The nanobody covered a largely helical surface of an HNH endonuclease from Nocardia, together with an adjoining loop, where charged side chains lay among hydrophobic ones. All structures and changes in binding described here were computational predictions, not laboratory measurements.

Target sequence, possibly one domain of the protein: MSTDRDRVAEVLSRIDAANARIERTGELGEQVGGGRAPSRSATFKCASADLHIATQARNQLLIDMVGDAESVPAELAAQLRMTGRHAASVLQIARTGTEQLQRHTFGFITTK

Starting nanobody: QVQLVESGGGLAKPGGSLRLSCVATGTIGDIQKMGWYRQAPGKDRELVAEIGATGRINYADSVKGRFTISRDDAKNAVYLQMSDLKSEDTAVYYCNIMVTGFGFEPGGFGNYWGQGTRVTVSS

This is the structural model for those sequences.
Amino acid sequence: MSTDRDRVAEVLSRIDAANARIERTGELGEQVGGGRAPSRSATFKCASADLHIATQARNQLLIDMVGDAESVPAELAAQLRMTGRHAASVLQIARTGTEQLQRHTFGFITTK
Amino acid sequence: QVQLVESGGGLAKPGGSLRLSCVATGTIGDIQKMGWYRQAPGKDRELVAEIGATGRINYADSVKGRFTISRDDAKNAVYLQMSDLKSEDTAVYYCNIMVTGFGFEPGGFGNYWGQGTRVTVSS
Repeated sequence: MSTDRDRVAEVLSRIDAANARIERTGELGEQVGGGRAPSRSATFKCASADLHIATQARNQLLIDMVGDAESVPAELAAQLRMTGRHAASVLQIARTGTEQLQRHTFGFITTK
Repeated sequence: QVQLVESGGGLAKPGGSLRLSCVATGTIGDIQKMGWYRQAPGKDRELVAEIGATGRINYADSVKGRFTISRDDAKNAVYLQMSDLKSEDTAVYYCNIMVTGFGFEPGGFGNYWGQGTRVTVSS
């Protein structure tokens, strides 16, 4: 049974690992002006998928830890390495967002 | 909406120092990379410095040892400490922030650019 501290550390570690894999590809590049996006390697695509899933897990943990509170405490946002504004936006999506945005943000619909 | 607010540009003498700041206002998601580019009159825009989500840093050869980039994710801010300024550093400096989570596919990234801050180095 993991503590909240352990769960936070685990999800942030997953995010850090995914970002490191993305950065090691050297493919996280500029798309300036009217140029087309460069082709992305399978490694980049897999690491980006891992980042997406890990980010969803962090967002799930945020709404689990905030419970019924009206807003995200500043301490909780800091624990998750989020600005207060970013954390508030995630909470708002969980409570009043569209189903499409909820699936993107959390991996499931949060208002059912 | 998101806006980038740049500050810290201005006039400097050779050998002097300036510190550029760029703060994102509004709601911004997960920042993947932050950086500084510059464009001198008649030249192409070039990378000066960038810092990734892991803290990995990349500098243009012309500024290594003189400029230092840092970021503050709590404030959605990126900074460029410029030291030992040279006339060749004269340019408009642009902040760039790259974020993840755009669209529904992994690997979708959005870019935000500042309006630029002018740095002039002259004796």

Residues were numbered sequentially along each chain, not by an antibody scheme. Initially, the binder's CDR1 reached target Arg58 and Arg85, CDR2 lay against target Asn19 and Glu23, and CDR3 stretched from target Leu28 to His104. Each mutant was made from, and compared with, the best design at that point, termed the parent.

The CDR3 edit p.Phe104Asp was expected to reduce affinity sharply. The phenylalanine had rested against target Gln100, and with a small, charged side chain in its place the binder could not be positioned reliably.

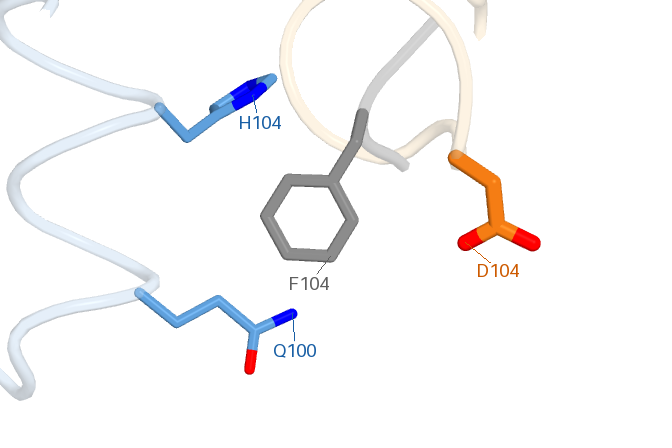
The p.Phe104Asp edit is shown with the old side chain in gray, the new in orange, and target Gln100 and His104 in blue. These views use one predicted model apiece and draw its polar contacts as dashes; the discussion ignores those that don't recur across predictions.

For p.Arg56Asn/p.Gly101His/p.Phe104Glu, a large reduction in affinity was predicted. The original residues had contacted target Glu23, His104 and Gln100, respectively, and the mutant gave no dependable complex. An acid at binder position 104 was again a suspect, although not isolated here.

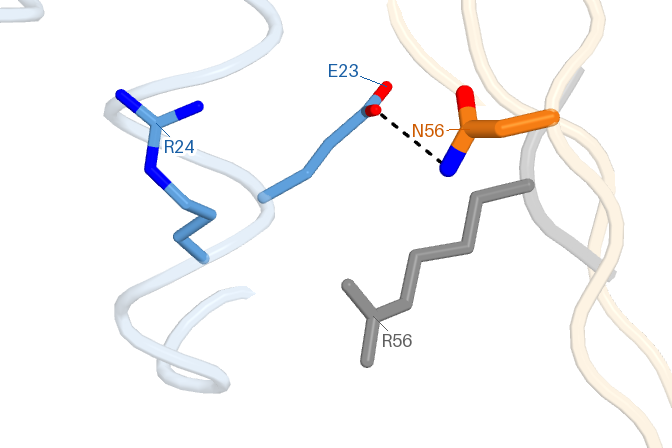
The p.Arg56Asn edit is shown beside target Glu23 and Arg24.

In CDR3, p.Gly103Phe was expected to enhance affinity, and the mutant became the parent. Glycine had offered a backbone hydrogen bond to target His104, whereas phenylalanine lay against target Leu101. The added hydrophobic contact plausibly outweighed a lost hydrogen bond between binder Gly26 and target Arg85.

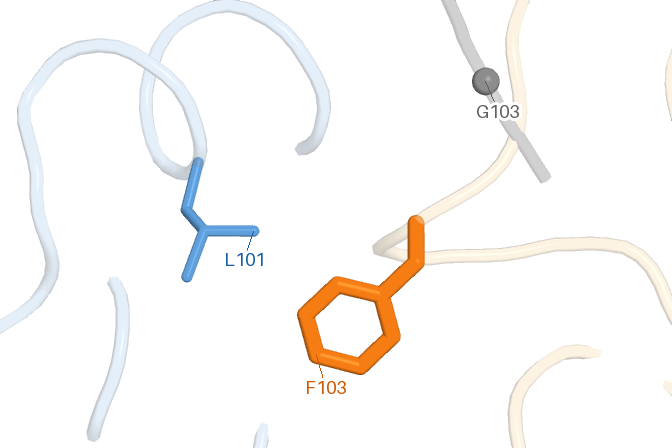
The p.Gly103Phe edit is shown at target Leu101, with the old binder superimposed on the new pose.

The pair p.Lys33Arg/p.Phe104Val enhanced predicted affinity and was carried forward. In CDR1, lysine's hydrogen bond to the target Leu28 backbone gave way to arginine packing against target Leu28 and Gly29. Valine kept the backbone bond to target His104 that binder Phe104 had by then formed, suggesting that the ring was dispensable. The framework also gained contacts with target Glu30, Val32 and Gly33.

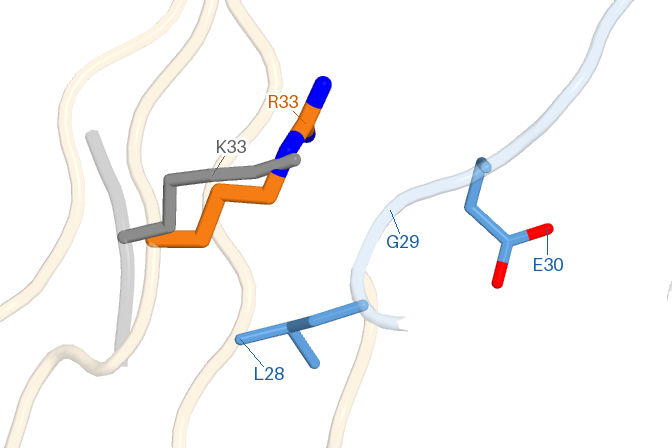
Target Leu28, Gly29 and Glu30 appear with p.Lys33Arg.

Affinity was expected to fall steeply with p.Gly107Tyr. This CDR3 glycine had only grazed target Ser48; tyrosine pressed against Ser48 and Ala49, while binder Asn111 lost its hydrogen bond to target Glu30. The bulky ring may have displaced the loop.

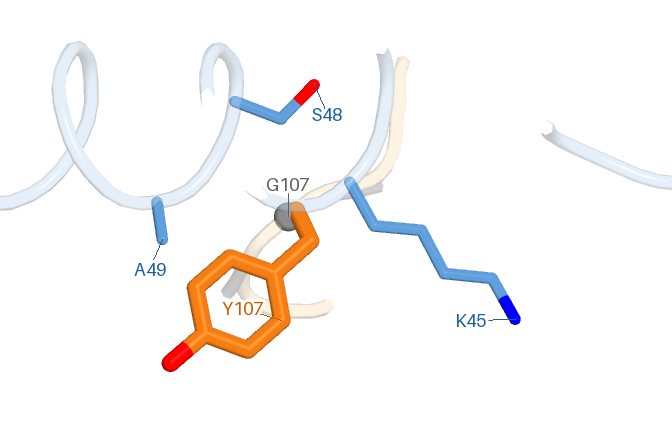
Target Lys45, Ser48 and Ala49 appear with p.Gly107Tyr.

The mutant p.Ala53Trp/p.Phe109Tyr was expected to have greatly reduced affinity. In CDR2, tryptophan kept alanine's contacts with target Asn19 and Glu23 and added Ile15. In CDR3, tyrosine retained target Leu28 but lost Phe44, perhaps because its hydroxyl suited that nonpolar patch poorly. Several contacts with the target loop also disappeared.

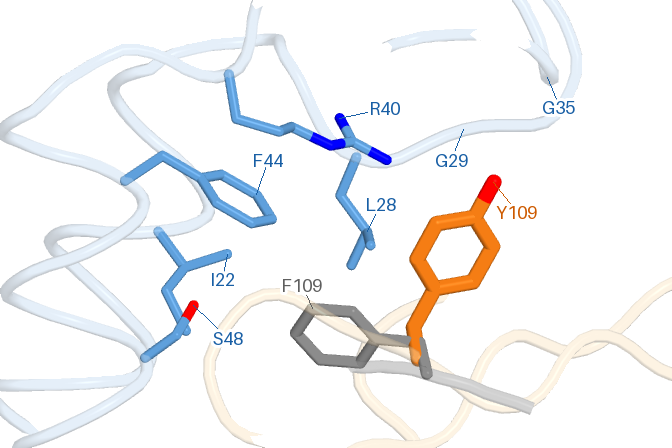
The p.Phe109Tyr edit is shown with target residues including Leu28, Phe44 and Ser48.

Combining p.Asp30Phe/p.Gly52Ser/p.Pro106Phe, one edit in each CDR, strongly reduced predicted affinity. The aspartate had formed a salt bridge with target Arg58, the glycine had skimmed target Glu23, and the proline had lain against target His52 and His104. No reliable arrangement emerged to distinguish their contributions.

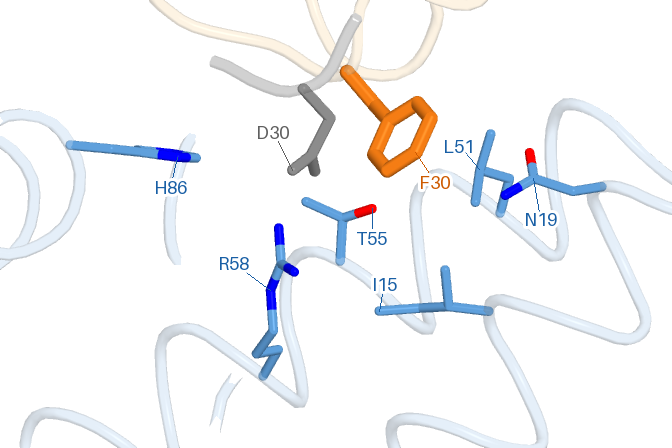
The p.Asp30Phe edit is shown with target residues including Thr55, Arg58 and His86.

The CDR3 edits p.Met98Tyr/p.Val104Asp were expected to reduce affinity markedly. Tyrosine preserved packing against target Leu28 and Gly29, and aspartate kept the backbone bond to target His104, so local contacts explained little. The framework, however, lost packing against target Val32 and Gly33.

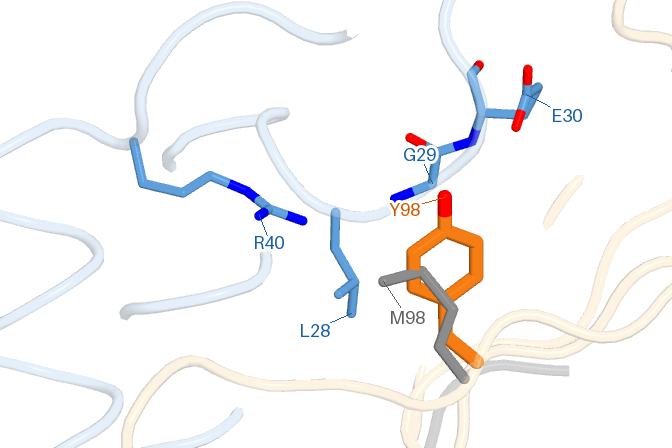
Target Leu28, Gly29, Glu30 and Arg40 appear with p.Met98Tyr.

With p.Gln32Ile/p.Gly101Asn/p.Gly107Leu, enhanced affinity was expected, and all three edits entered the parent. Two marginal contacts became firm packing: isoleucine in CDR1 met target Leu28, and leucine in CDR3 met target Leu51 and His52. Asparagine lost glycine's backbone bond to target His104 and found no stable partner. Elsewhere, binder Ile28 gained target Arg85 and Ser89, and binder Phe103 reached target Ile93. Better hydrophobic coverage was a plausible cause, though no single edit could be credited.

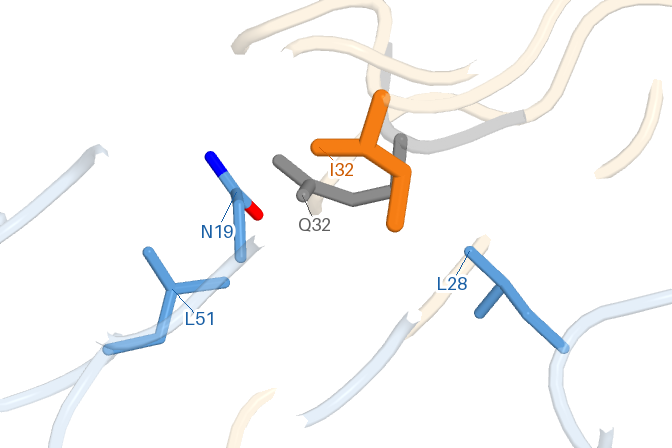
Target Asn19, Leu28 and Leu51 appear with p.Gln32Ile.

In CDR1, p.Ile28Val/p.Asp30Thr was expected to reduce affinity severely. The edits shortened the side chain lying on target Arg85 and Ser89 and removed the charge paired with target Arg58. The binder's placement became uncertain.

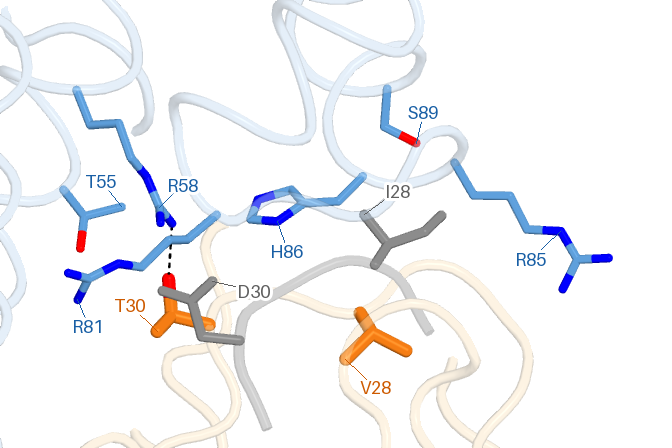
The edits p.Ile28Val/p.Asp30Thr are shown with target residues including Arg58, Arg85 and Ser89.

The pair p.Ile32Leu/p.Thr100Val brought a large predicted reduction in affinity. Leucine contacted target Asn19 instead of Leu28, and valine packed against target Leu51, which threonine had scarcely reached. Binder Phe102 lost target Val90 and Thr105, suggesting that these modest chemical changes rearranged CDR3.

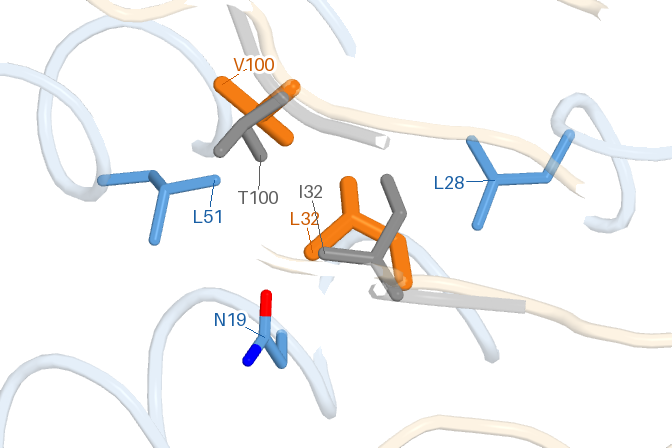
Target Asn19, Leu28 and Leu51 appear with p.Ile32Leu/p.Thr100Val.

For p.Arg33Gly/p.Phe103Gly/p.Leu107Ala, affinity was expected to be much reduced. The three larger side chains had covered target Leu28 and Gly29, Ile93 and Leu101, and Leu51 and His52, respectively. Their replacements made glancing contact at most, probably leaving these patches exposed.

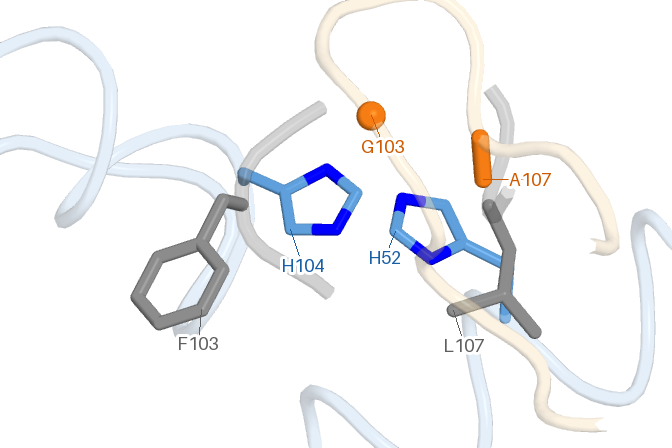
The edits p.Phe103Gly/p.Leu107Ala are shown with target His52 and His104, the old binder overlaid on the new pose.

Alone, p.Asp30Ile was expected to reduce affinity drastically. Isoleucine could not replace the salt bridge to target Arg58, and no trustworthy complex was obtained. This isolated binder Asp30 as important and suggested that its removal could account for the two earlier mutants lacking it.

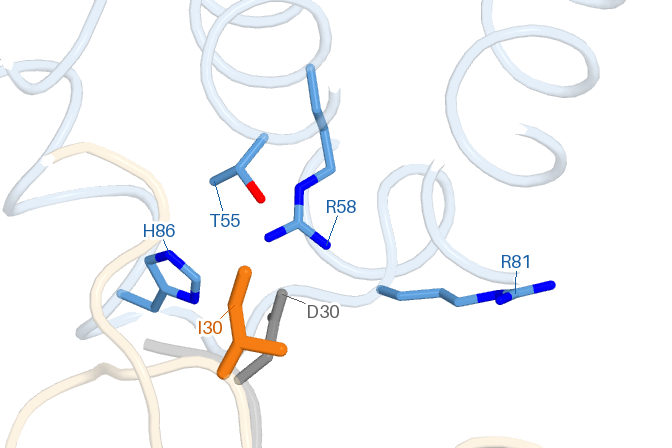
The p.Asp30Ile mutant is overlaid on the parent's pose beside target Thr55, Arg58, Arg81 and His86.

The combination p.Gly29Tyr/p.Phe103Lys/p.Val104Leu reduced expected affinity. In CDR1, tyrosine exchanged glycine's backbone bond to target His86 for packing against His86 and Ser89 and a hydrogen bond to the latter. Lysine lost phenylalanine's hold on target Ile93, Leu101 and His104, while leucine, like valine, remained peripheral. A charge probably suited the hydrophobic patch poorly.

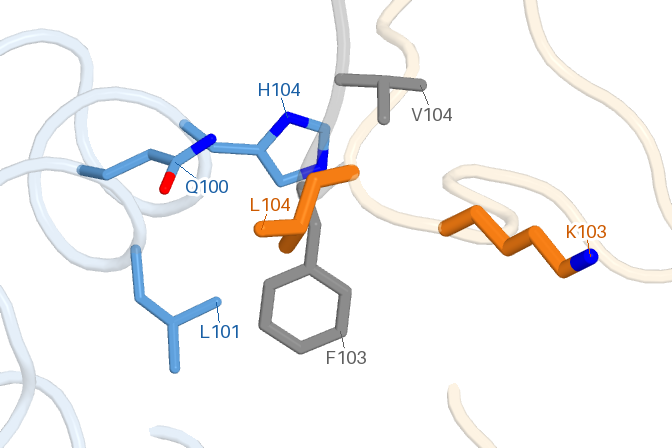
The edits p.Phe103Lys/p.Val104Leu are shown with target Gln100, Leu101 and His104, the old binder overlaid on the new pose.

The mutant p.Ile28Thr/p.Phe102Ile/p.Phe103Asn was expected to leave affinity essentially unchanged, and the parent was retained. Threonine kept target Arg85 and Ser89 and added a backbone bond to His86. Isoleucine traded target His86 and Val90 for His52, Thr55 and Gln56, keeping Thr105. Asparagine lost target Ile93 and His104 but held Leu101 and hydrogen-bonded to Thr105. The new contacts apparently compensated for both missing rings.

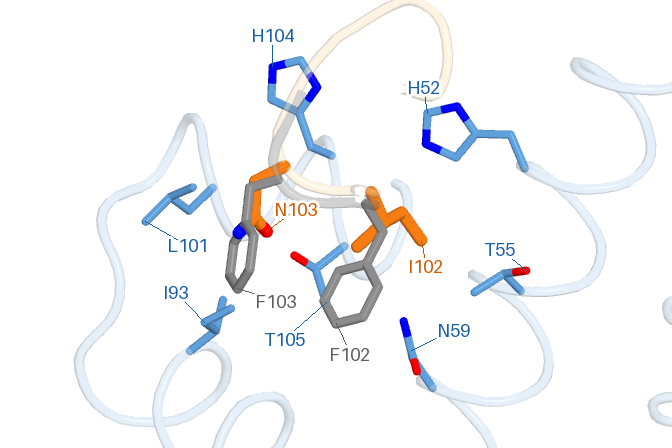
The edits p.Phe102Ile/p.Phe103Asn are shown with target residues including His52, Thr55, Leu101 and Thr105.

With p.Ala53Tyr/p.Pro106Leu, predicted affinity was reduced substantially. Tyrosine kept alanine's contacts and added a hydrogen bond to target Asp16, while leucine lost proline's faint contact with target His52. Packing against target Asn19, Val32 and Arg85 was lost at other binder positions, possibly because the binder shifted to accommodate the larger residues.

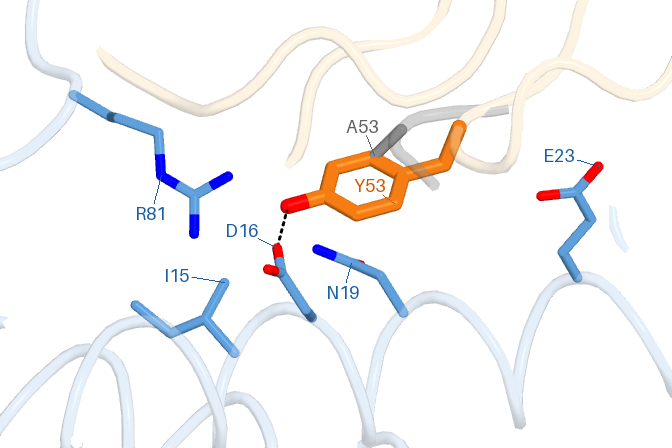
The p.Ala53Tyr edit is shown with target residues including Asp16, Asn19 and Glu23.

The edits p.Ala53Gly/p.Phe103Ile were expected to reduce affinity greatly. Glycine kept the backbone bond to target Glu23 but lost alanine's packing against Asn19. Isoleucine reached target Ile93 but neither Leu101 nor His104, so both replacements may have been too small for their sites.

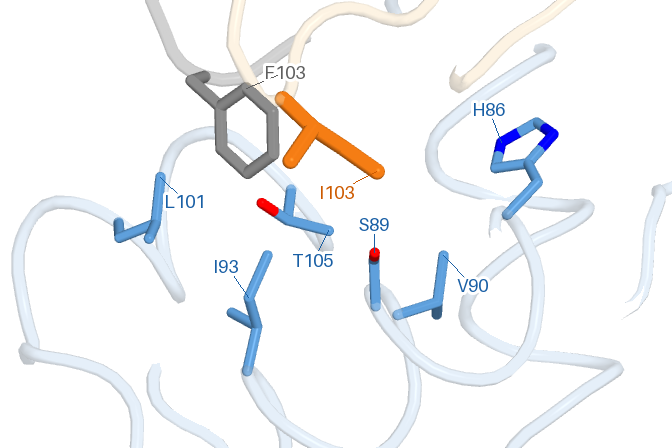
The p.Phe103Ile edit is shown with target residues including Ile93, Leu101 and Thr105.

The best design overall carried p.Gln32Ile/p.Lys33Arg/p.Gly101Asn/p.Gly103Phe/p.Phe104Val/p.Gly107Leu. Its interface was modelled with confidence, and together its edits were expected to enhance affinity greatly over the start.

Final nanobody: QVQLVESGGGLAKPGGSLRLSCVATGTIGDIIRMGWYRQAPGKDRELVAEIGATGRINYADSVKGRFTISRDDAKNAVYLQMSDLKSEDTAVYYCNIMVTNFFVEPLGFGNYWGQGTRVTVSS

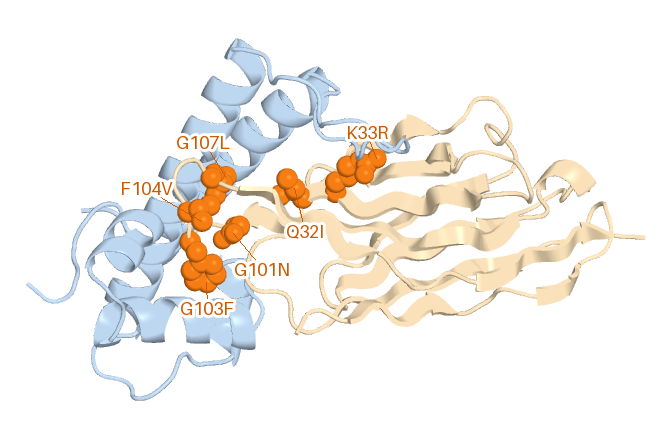
The final complex is shown with the target in pale blue, the binder in pale orange, and side chains differing from the start as orange spheres.

Overall, the predictions favored polar anchors combined with well-fitted hydrophobic packing. The clearest anchor was binder Asp30, paired with target Arg58. In CDR2, binder Ala53 and Thr54 held target Asn19 and Glu23, and mutants that enlarged or shrank the alanine fared poorly, though always alongside another edit. Binder Ile32, Arg33, Met98 and Phe109 gathered around target Leu28. In CDR3, the favored arrangement placed binder Phe103 on target Ile93 and Leu101, binder Phe102 on target Val90, and binder Leu107 on target Leu51 and His52, although those two rings could be replaced together when other contacts formed. The predictions disfavored removing the acid at binder position 30, introducing one at 104, placing tyrosine at 107, and stripping several packing side chains at once.